The target is the isochorismatase family protein YecD.

Target sequence: MSRALILIDIQEGMDSPLWGARNNPDAEHNAARLLSRFRDAGAPLFHVYHLSTRATSPLHPDNGGTKIKAIVAPRDGEPVYSKQTNSAFIGTALESDLRKAGVTGVVIAGLSTPQCISTSVRMAANLGFDTWLAHDACAAFETHADNSWSDGAPKMTADDIHRAEVSMLHGEFCRADSTDAILEALT

Starting minibinder sequence: SNLTPEEQIKALEALIGALIRLDFKARDMRDSGEISPETAAKLTEEYVNAAKAAEEEIKEIRRQ

Folding the sequences together gives this model.
């Protein structure tokens, strides 16, 4: 089985205070540990970043937050894709390039758990990839749960959002595990 | 001339984008030593409060 790493949306704009509190302060460090392992093994790895069409997003090209964070910066020869949706697969060559590389399984890490990570995990599973989620290499933001659909829904912390989403993904769409467990399983 | 609700929303969205860029500028100035960390934090607080007010105004226009 060939397994690839997919890093999603680990961008400078994710530090915007407008998104409120986040969980998992070590998420980027854990993503970097995965990246180092895949580089050292010569295993397939892919970088995805978001280019928002929303003028109010820190990830809009005009707002200065689109750069992939230095801690996981792509190297020459590593594929990099931009996307405008929550799916790493829509409007990109990611699926076709994974299949050309003979990839049948993926490890997904990045930002944010309930949006681009959730969408991309669900889609990878539906496309037939054996999908692993490094849950502690992902994070949620408290503003990513908009309760205005309900008159009385209680506020969710970033950790509540993250935990709920990981629980809904695990088993049905992926194997969710810690970065340490994933690194051990890759040996 | 009067702005339509859609034009008002677009102007508020542009303001939010500008506040985001000002916050990134303030962080760059902090990191270069041009302003203190305390000054940068105060500017960030002001920009966030202004952006939240603009978001709330957008919601109010849409409810009308």
């Amino acid at each position: 089985m060939s397994r690839a790493l997919i890093l999603i949306d680990i961008q400078e704009g994710m530090d915007s205070p407008l998104w409120g509190a986040r969980n998992n302060p070590d998420a980027e460090h854990n993503a970097a540990r995965l990246l180092s392992r895949f580089r050292d093994a010569g295993a397939p790895l892919f970088h995805v970043y978001h280019l928002s069409t929303r003028a109010t997003s820190p990830l809009h090209p005009d707002n200065g937050g689109t750069k992939i964070k230095a801690i996981v910066a792509p190297r020459d020869g590593e594929p990099v894709y931009s996307k405008q949706t929550n799916s790493a697969f829509i409007g990109t060559a990611l699926e076709s390039d994974l299949r050309k590389a003979g990839v049948t399984g993926v490890v997904i890490a990045g930002l944010s758990t309930p949006q681009c990570i959730s969408t991309s995990v669900r889609m990878a599973a539906n496309l037939g990839f054996d999908t692993w989620l490094a849950h502690d290499a992902c994070a949620a933001f408290e503003t990513h749960a908009d309760n205005s659909w309900s008159d009385g829904a209680p506020k969710m912390t970033a950790d509540d959002i993250h935990r709920a989403e990981v629980s809904m993904l695990h088993g049905e769409f992926c194997r969710a595990d810690s970065t340490d467990a994933i690194l051990e399983a890759l040996t | 001339s009067n702005l339509t609700p859609e034009e008002q929303i677009k102007a508020l969205e542009a303001l939010i984008g500008a506040l985001i860029r000002l916050d990134f500028k303030a962080r760059d100035m902090r990191d270069s030593g041009e302003i203190s960390p305390e000054t940068a934090a105060k500017l960030t607080e002001e920009y966030v409060n202004a952006a939240k007010a603009a978001e709330e105004e957008i919601k109010e226009i849409r409810r009308q």

Every structure and outcome here comes from comparing computed models, and none is measured.

## Step 1: Positions 13 and 16

Does changing E to H at position 13 and I to S at position 16, where both binder residues rest against target T56, damage the interface?

Yes, predicted binding suffers greatly. The binder has no reliable placement, so its new contacts are unknown. Lost packing around T56 may be responsible, though neither substitution is tested alone.

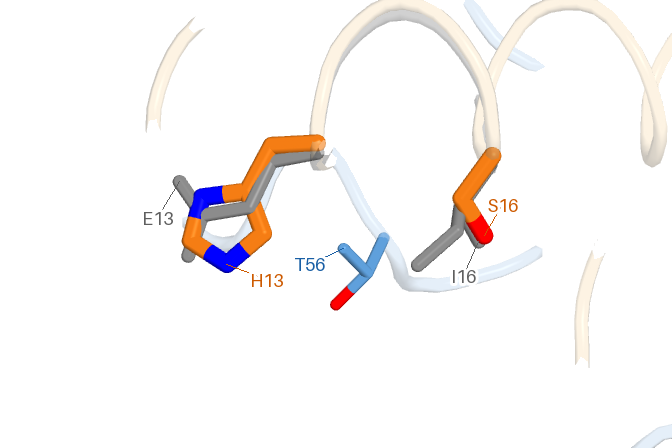
E to H at 13 and I to S at 16, overlaid on the earlier pose near target T56, with old side chains gray, new ones orange and target residues blue. Throughout, dashed lines are the polar contacts of just the one model drawn; the discussion ignores those that don't recur across predictions.

## Step 2: Positions 16 and 24

Binder I16 touches target T56, while F24 lies against target G13, N63, G64 and G65. Is the design improved by I to V at position 16 and F to H at position 24?

It appears not; predicted binding worsens. V16 still meets T56, but H24 only grazes target E12 and G64, and binder R27 loses its hydrogen bond to the target's D15 backbone. The smaller, more polar ring may cover this glycine-rich patch poorly, although valine could also contribute.

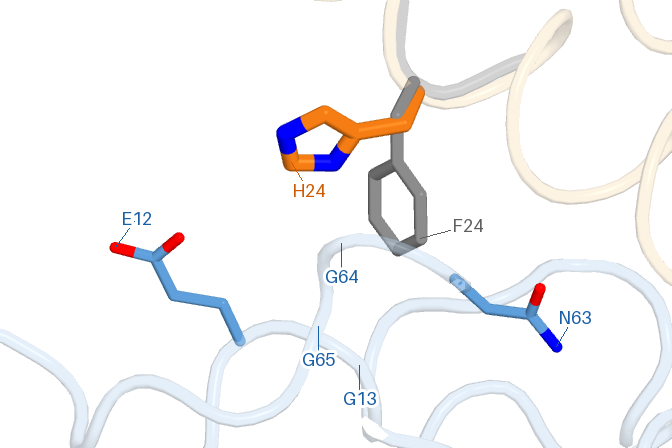
F to H at 24, with target E12, G13, N63, G64 and G65.

## Step 3: Positions 21 and 24

Binder R21 packs against and hydrogen-bonds to target N63, beside the patch under binder F24. How do R to I at position 21 and F to W at position 24 alter recognition?

Predicted recognition improves, and this variant becomes the incumbent. I21 keeps the packing against N63. W24 covers target G13, D15, S16 and G64 and hydrogen-bonds to the N63 backbone. Tryptophan's broad ring and NH donor plausibly suit exposed backbone, but the gain belongs to the pair.

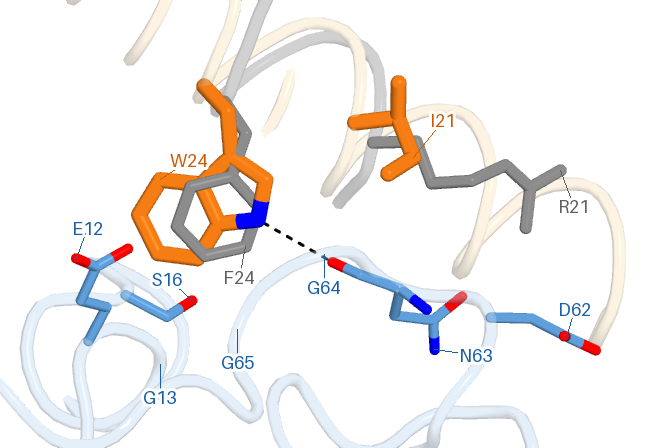
R to I at 21 and F to W at 24, with target G13, S16, N63 and G64.

## Step 4: Positions 13 and 20

Binder E13 touches target T56, and I20 nestles among target L18, P58 and N63. Do E to W at position 13 and I to T at position 20 push predicted affinity up or down?

Down, steeply, and no dependable complex emerges. Threonine may offer too little nonpolar surface to L18 and P58, or tryptophan may fit badly beside T56.

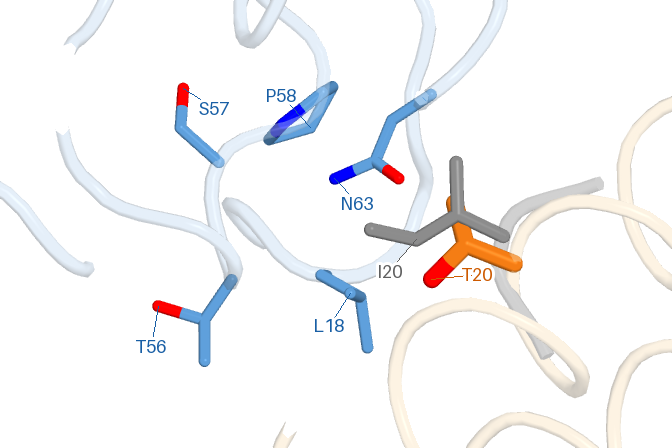
I to T at 20, overlaid on the earlier pose near target L18, P58 and N63.

## Step 5: Positions 24 and 27

Binder W24 and R27 hydrogen-bond to the target backbone at N63 and D15, respectively. How would W to K at position 24 and R to L at position 27 change engagement?

They greatly weaken modelled engagement, leaving the binder's placement uncertain. Lysine lacks a flat ring and leucine's side chain cannot hydrogen-bond, so either could contribute.

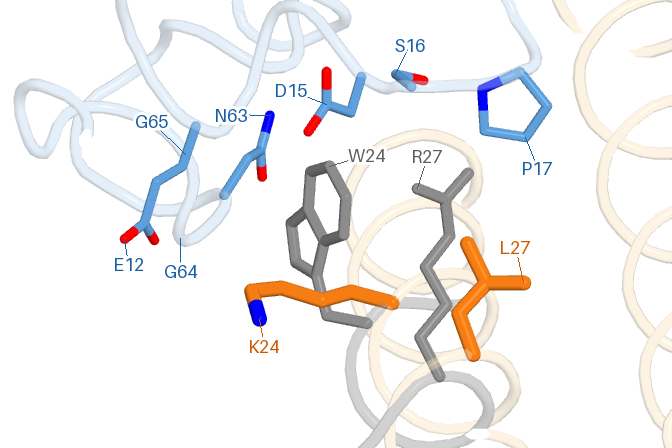
W to K at 24 and R to L at 27, with target D15, S16, N63 and G64.

## Step 6: Positions 13 and 20

Is the interface damaged by E to R at position 13, which contacts target T56, together with I to L at position 20, which contacts target L18, P58 and N63?

Yes, predicted binding suffers severely, and the model settles on no clear arrangement. Leucine stays hydrophobic, so its different branching, the charge reversal at 13, or both may be the cause.

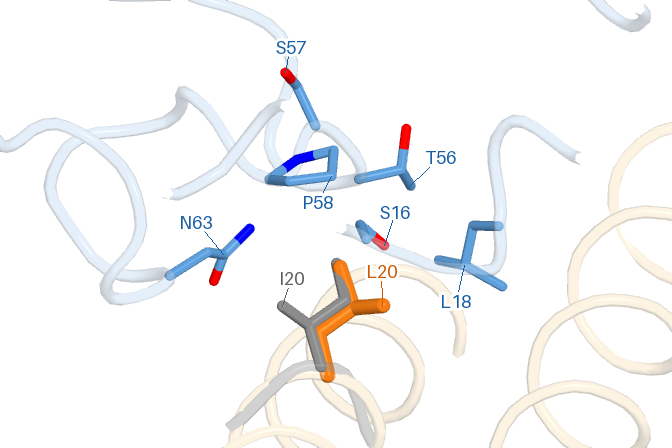
I to L at 20, overlaid on the earlier pose near target L18, P58 and N63.

## Step 7: Positions 17 and 20

Binder G17 just brushes target A55 and N63, one helical turn from where I20 meets target L18, P58 and N63. Is the binder improved by G to L at position 17 and I to L at position 20?

It appears not; computed binding is far worse, with no trustworthy docking. Leucine at 20 now features in two poor variants, but its partner substitutions prevent assigning blame.

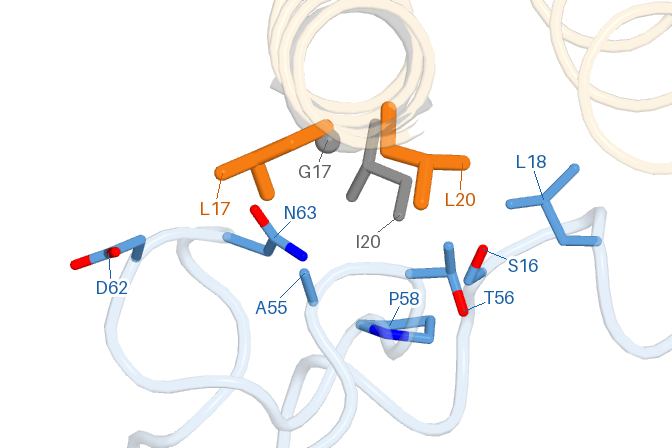
G to L at 17 and I to L at 20, overlaid on the earlier pose near target L18, A55, P58 and N63.

## Step 8: Position 17

How does G to A at position 17, where the binder's first helix skims target A55 and N63, alter recognition?

Predicted recognition worsens sharply, and the binder cannot be placed with confidence. One added methyl group is enough, suggesting that a nonpolar side chain is poorly accommodated beside these target loops.

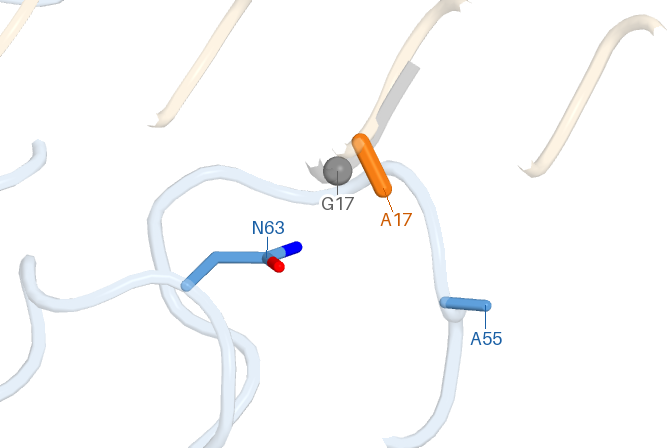
G to A at 17, with target A55 and N63.

## Step 9: Positions 21 and 51

Binder I21 leans on target N63, and A51, in the second helix, on target L18. Which way do I to G at position 21 and A to G at position 51 move expected affinity?

Far down, with no convincing bound position. Glycine removes side-chain packing and tends to destabilise helices, and either effect could matter at either site.

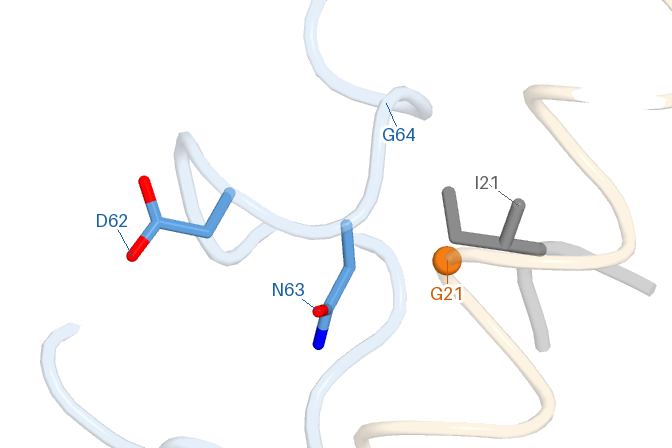
I to G at 21, with target D62, N63 and G64.

## Step 10: Positions 24 and 44

Binder W24 spans target G13, D15, S16 and G64, while T44 meets target P17. How would W to L at position 24 and T to L at position 44 change engagement?

Predicted engagement becomes much weaker, and the new contacts cannot be read reliably. Leucine at 24 offers neither a ring nor a hydrogen bond to target N63, a plausible cost, though added bulk at 44 may also matter.

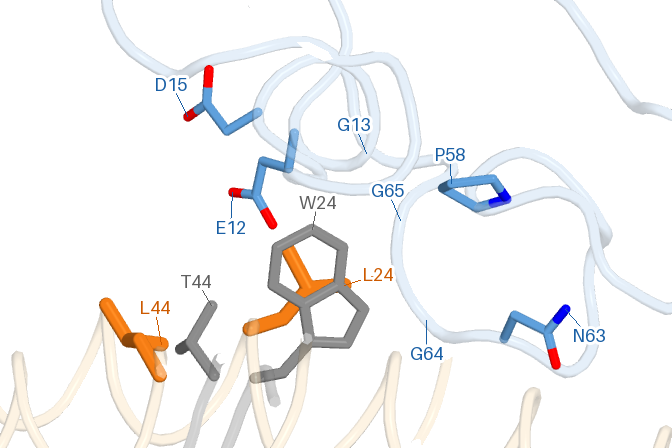
W to L at 24 and T to L at 44, with target G13, D15, N63 and G64.

## Step 11: Position 20

Does I to E at position 20, amid target L18, P58 and N63, harm the interface?

Yes, modelled binding suffers heavily, and no reliable complex forms. This substitution isolates position 20, where pressing a charge against leucine and proline probably costs hydration as well as hydrophobic packing.

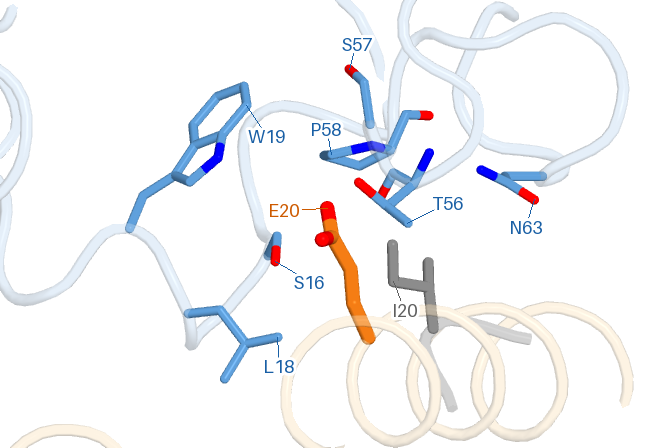
I to E at 20, with target L18, W19, P58 and N63.

## Step 12: Position 17

Is the binder improved by G to S at position 17, where glycine lightly touches target A55 and N63?

It appears not; predicted binding stays about the same, and the incumbent keeps glycine. S17 hydrogen-bonds to N63. That bond may repay the cost of fitting a side chain here, which would explain why serine is tolerated when the smaller alanine is not.

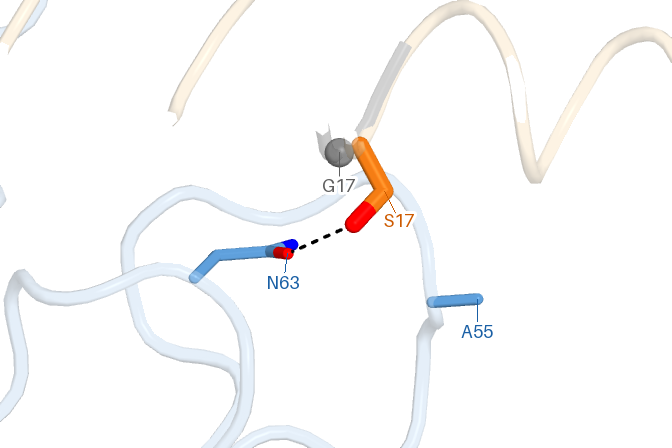
G to S at 17, with target A55 and N63.

## Step 13: Position 13

How does E to D at position 13, which lies against target T56, affect recognition?

Computed recognition worsens greatly. The binder adopts a different pose, in which D13 makes no consistent target contact. Because the charge is preserved, glutamate's reach or its greater preference for helices probably matters.

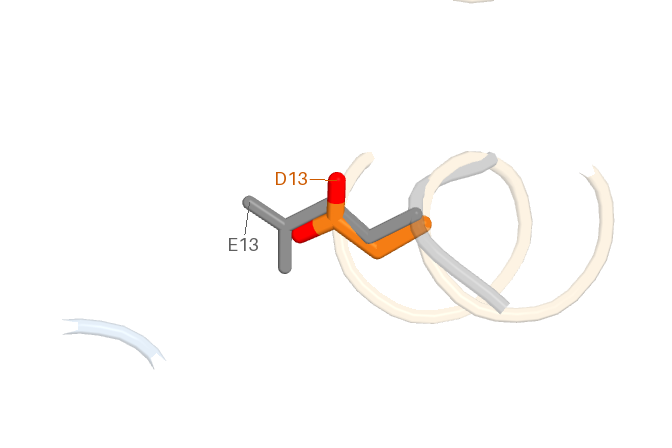
E to D at 13, with the old binder overlaid on the new pose and no target residue close enough to draw.

## Step 14: Position 17

Does G to Y at position 17, in faint contact with target A55 and N63, raise or lower predicted affinity?

It lowers it drastically, leaving no credible placement. Tyrosine has a hydroxyl, as serine does, but its ring is probably too large for the space beside these loops.

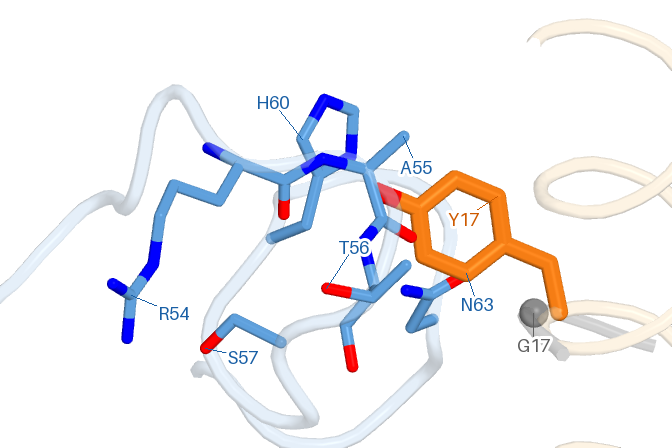
G to Y at 17, overlaid on the earlier pose near target A55, T56, H60 and N63.

## Step 15: Position 23

How would D to M at position 23, which rests on target P17, change the binder's engagement?

It strengthens predicted engagement, and M23 joins I21 and W24 in the incumbent. Methionine reaches both P17 and target L18, and its flexible, nonpolar chain likely suits them better than a carboxylate does. The gain comes even though binder V48 and A51 lose contact with L18, and binder R27 loses its hydrogen bond to target D15.

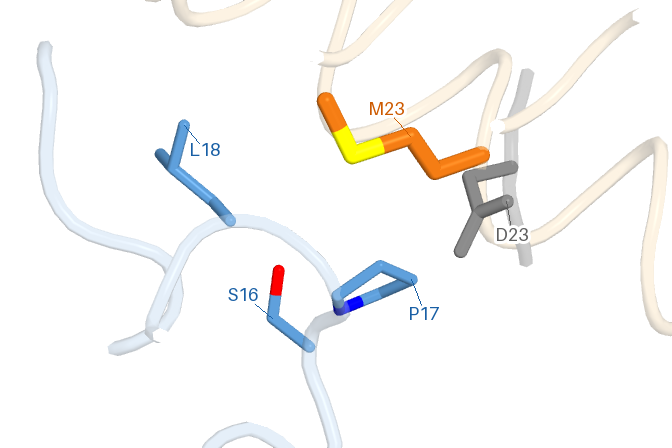
D to M at 23, with target S16, P17 and L18.

## Step 16: Positions 16 and 48

Binder I16 contacts target T56, and V48 contacts target P17. Do I to E at position 16 and V to F at position 48 damage the interface?

Yes, binding is predicted to suffer badly, with the binder's position unresolved. A charge beside T56, crowding at P17, or both could explain it.

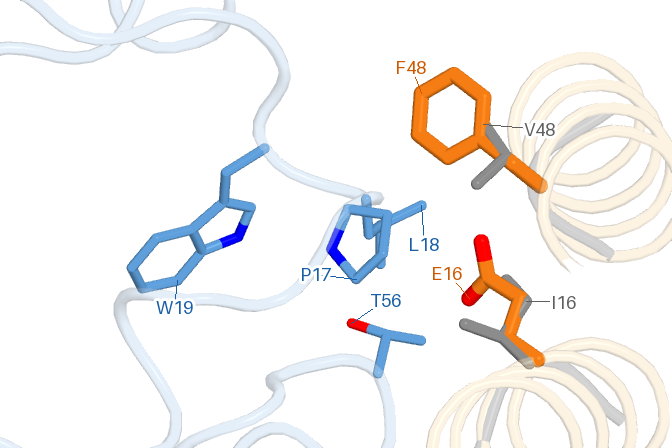
I to E at 16 and V to F at 48, overlaid on the earlier pose near target P17, L18, W19 and T56.

## Step 17: Positions 17 and 57

Binder G17 grazes target A55 and N63, while binder E57 has no lasting target contact. Is the design improved by G to S at position 17 and E to R at position 57?

It appears not; modelled binding hardly changes, and neither substitution is kept. S17 again hydrogen-bonds to N63, and R57 finds no steady partner, consistent with a position outside the interface.

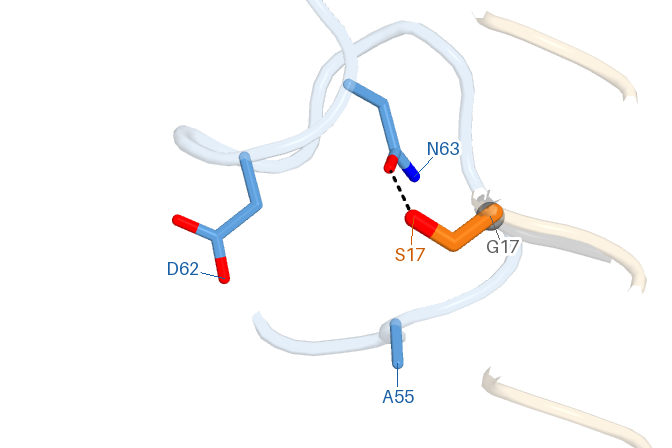
G to S at 17, with target A55, D62 and N63.

## Step 18: Position 16

How does I to Q at position 16, which sits against target T56, alter recognition?

Predicted recognition becomes far worse. Q16 still packs against T56, so the contacts do not explain the loss. A preference for a compact, nonpolar side chain is one possibility.

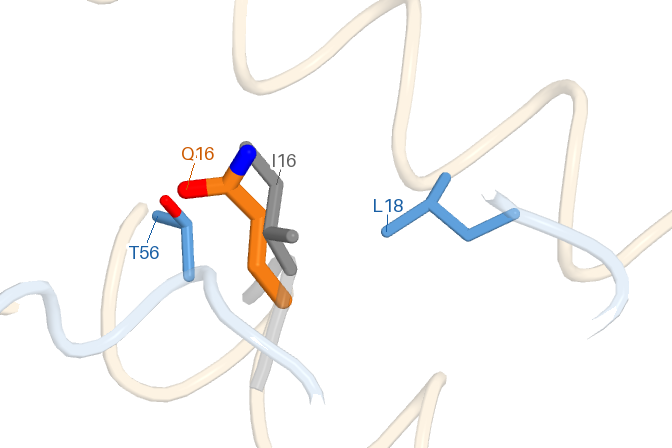
I to Q at 16, with target L18 and T56.

## What the target wants

The best design carries R to I at position 21, D to M at position 23 and F to W at position 24. Its predicted binding is far better than the start's, and its interface is confidently modelled.

Final sequence: SNLTPEEQIKALEALIGALIILMWKARDMRDSGEISPETAAKLTEEYVNAAKAAEEEIKEIRRQ

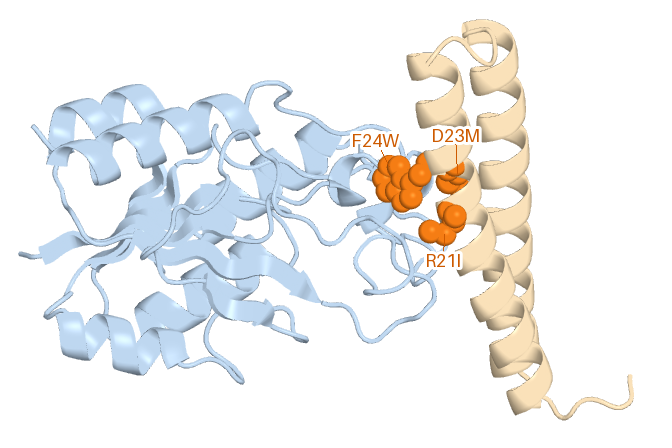
The final complex, with the target pale blue, the binder pale orange and side chains that differ from the start as orange spheres.

The predictions favor a first helix that lays nonpolar side chains across the target: I16 on target T56, I20 among target L18, P58 and N63, and M23 on target P17 and L18. They also favor the pairing of I21, against target N63, with W24, whose broad ring covers the glycine-rich patch and hydrogen-bonds to the N63 backbone. Glutamate remains the best residue tried at binder position 13, and position 17 accepts glycine or serine. On the second helix, T44 and V48 meet target P17, while K52 packs against target L18 and hydrogen-bonds to its backbone.

The predictions disfavor shortening binder E13, glutamine at 16, nonpolar or bulky side chains at 17, and a negative charge at 20. Smaller replacements at 24 also fare poorly, although each is tried only alongside another substitution.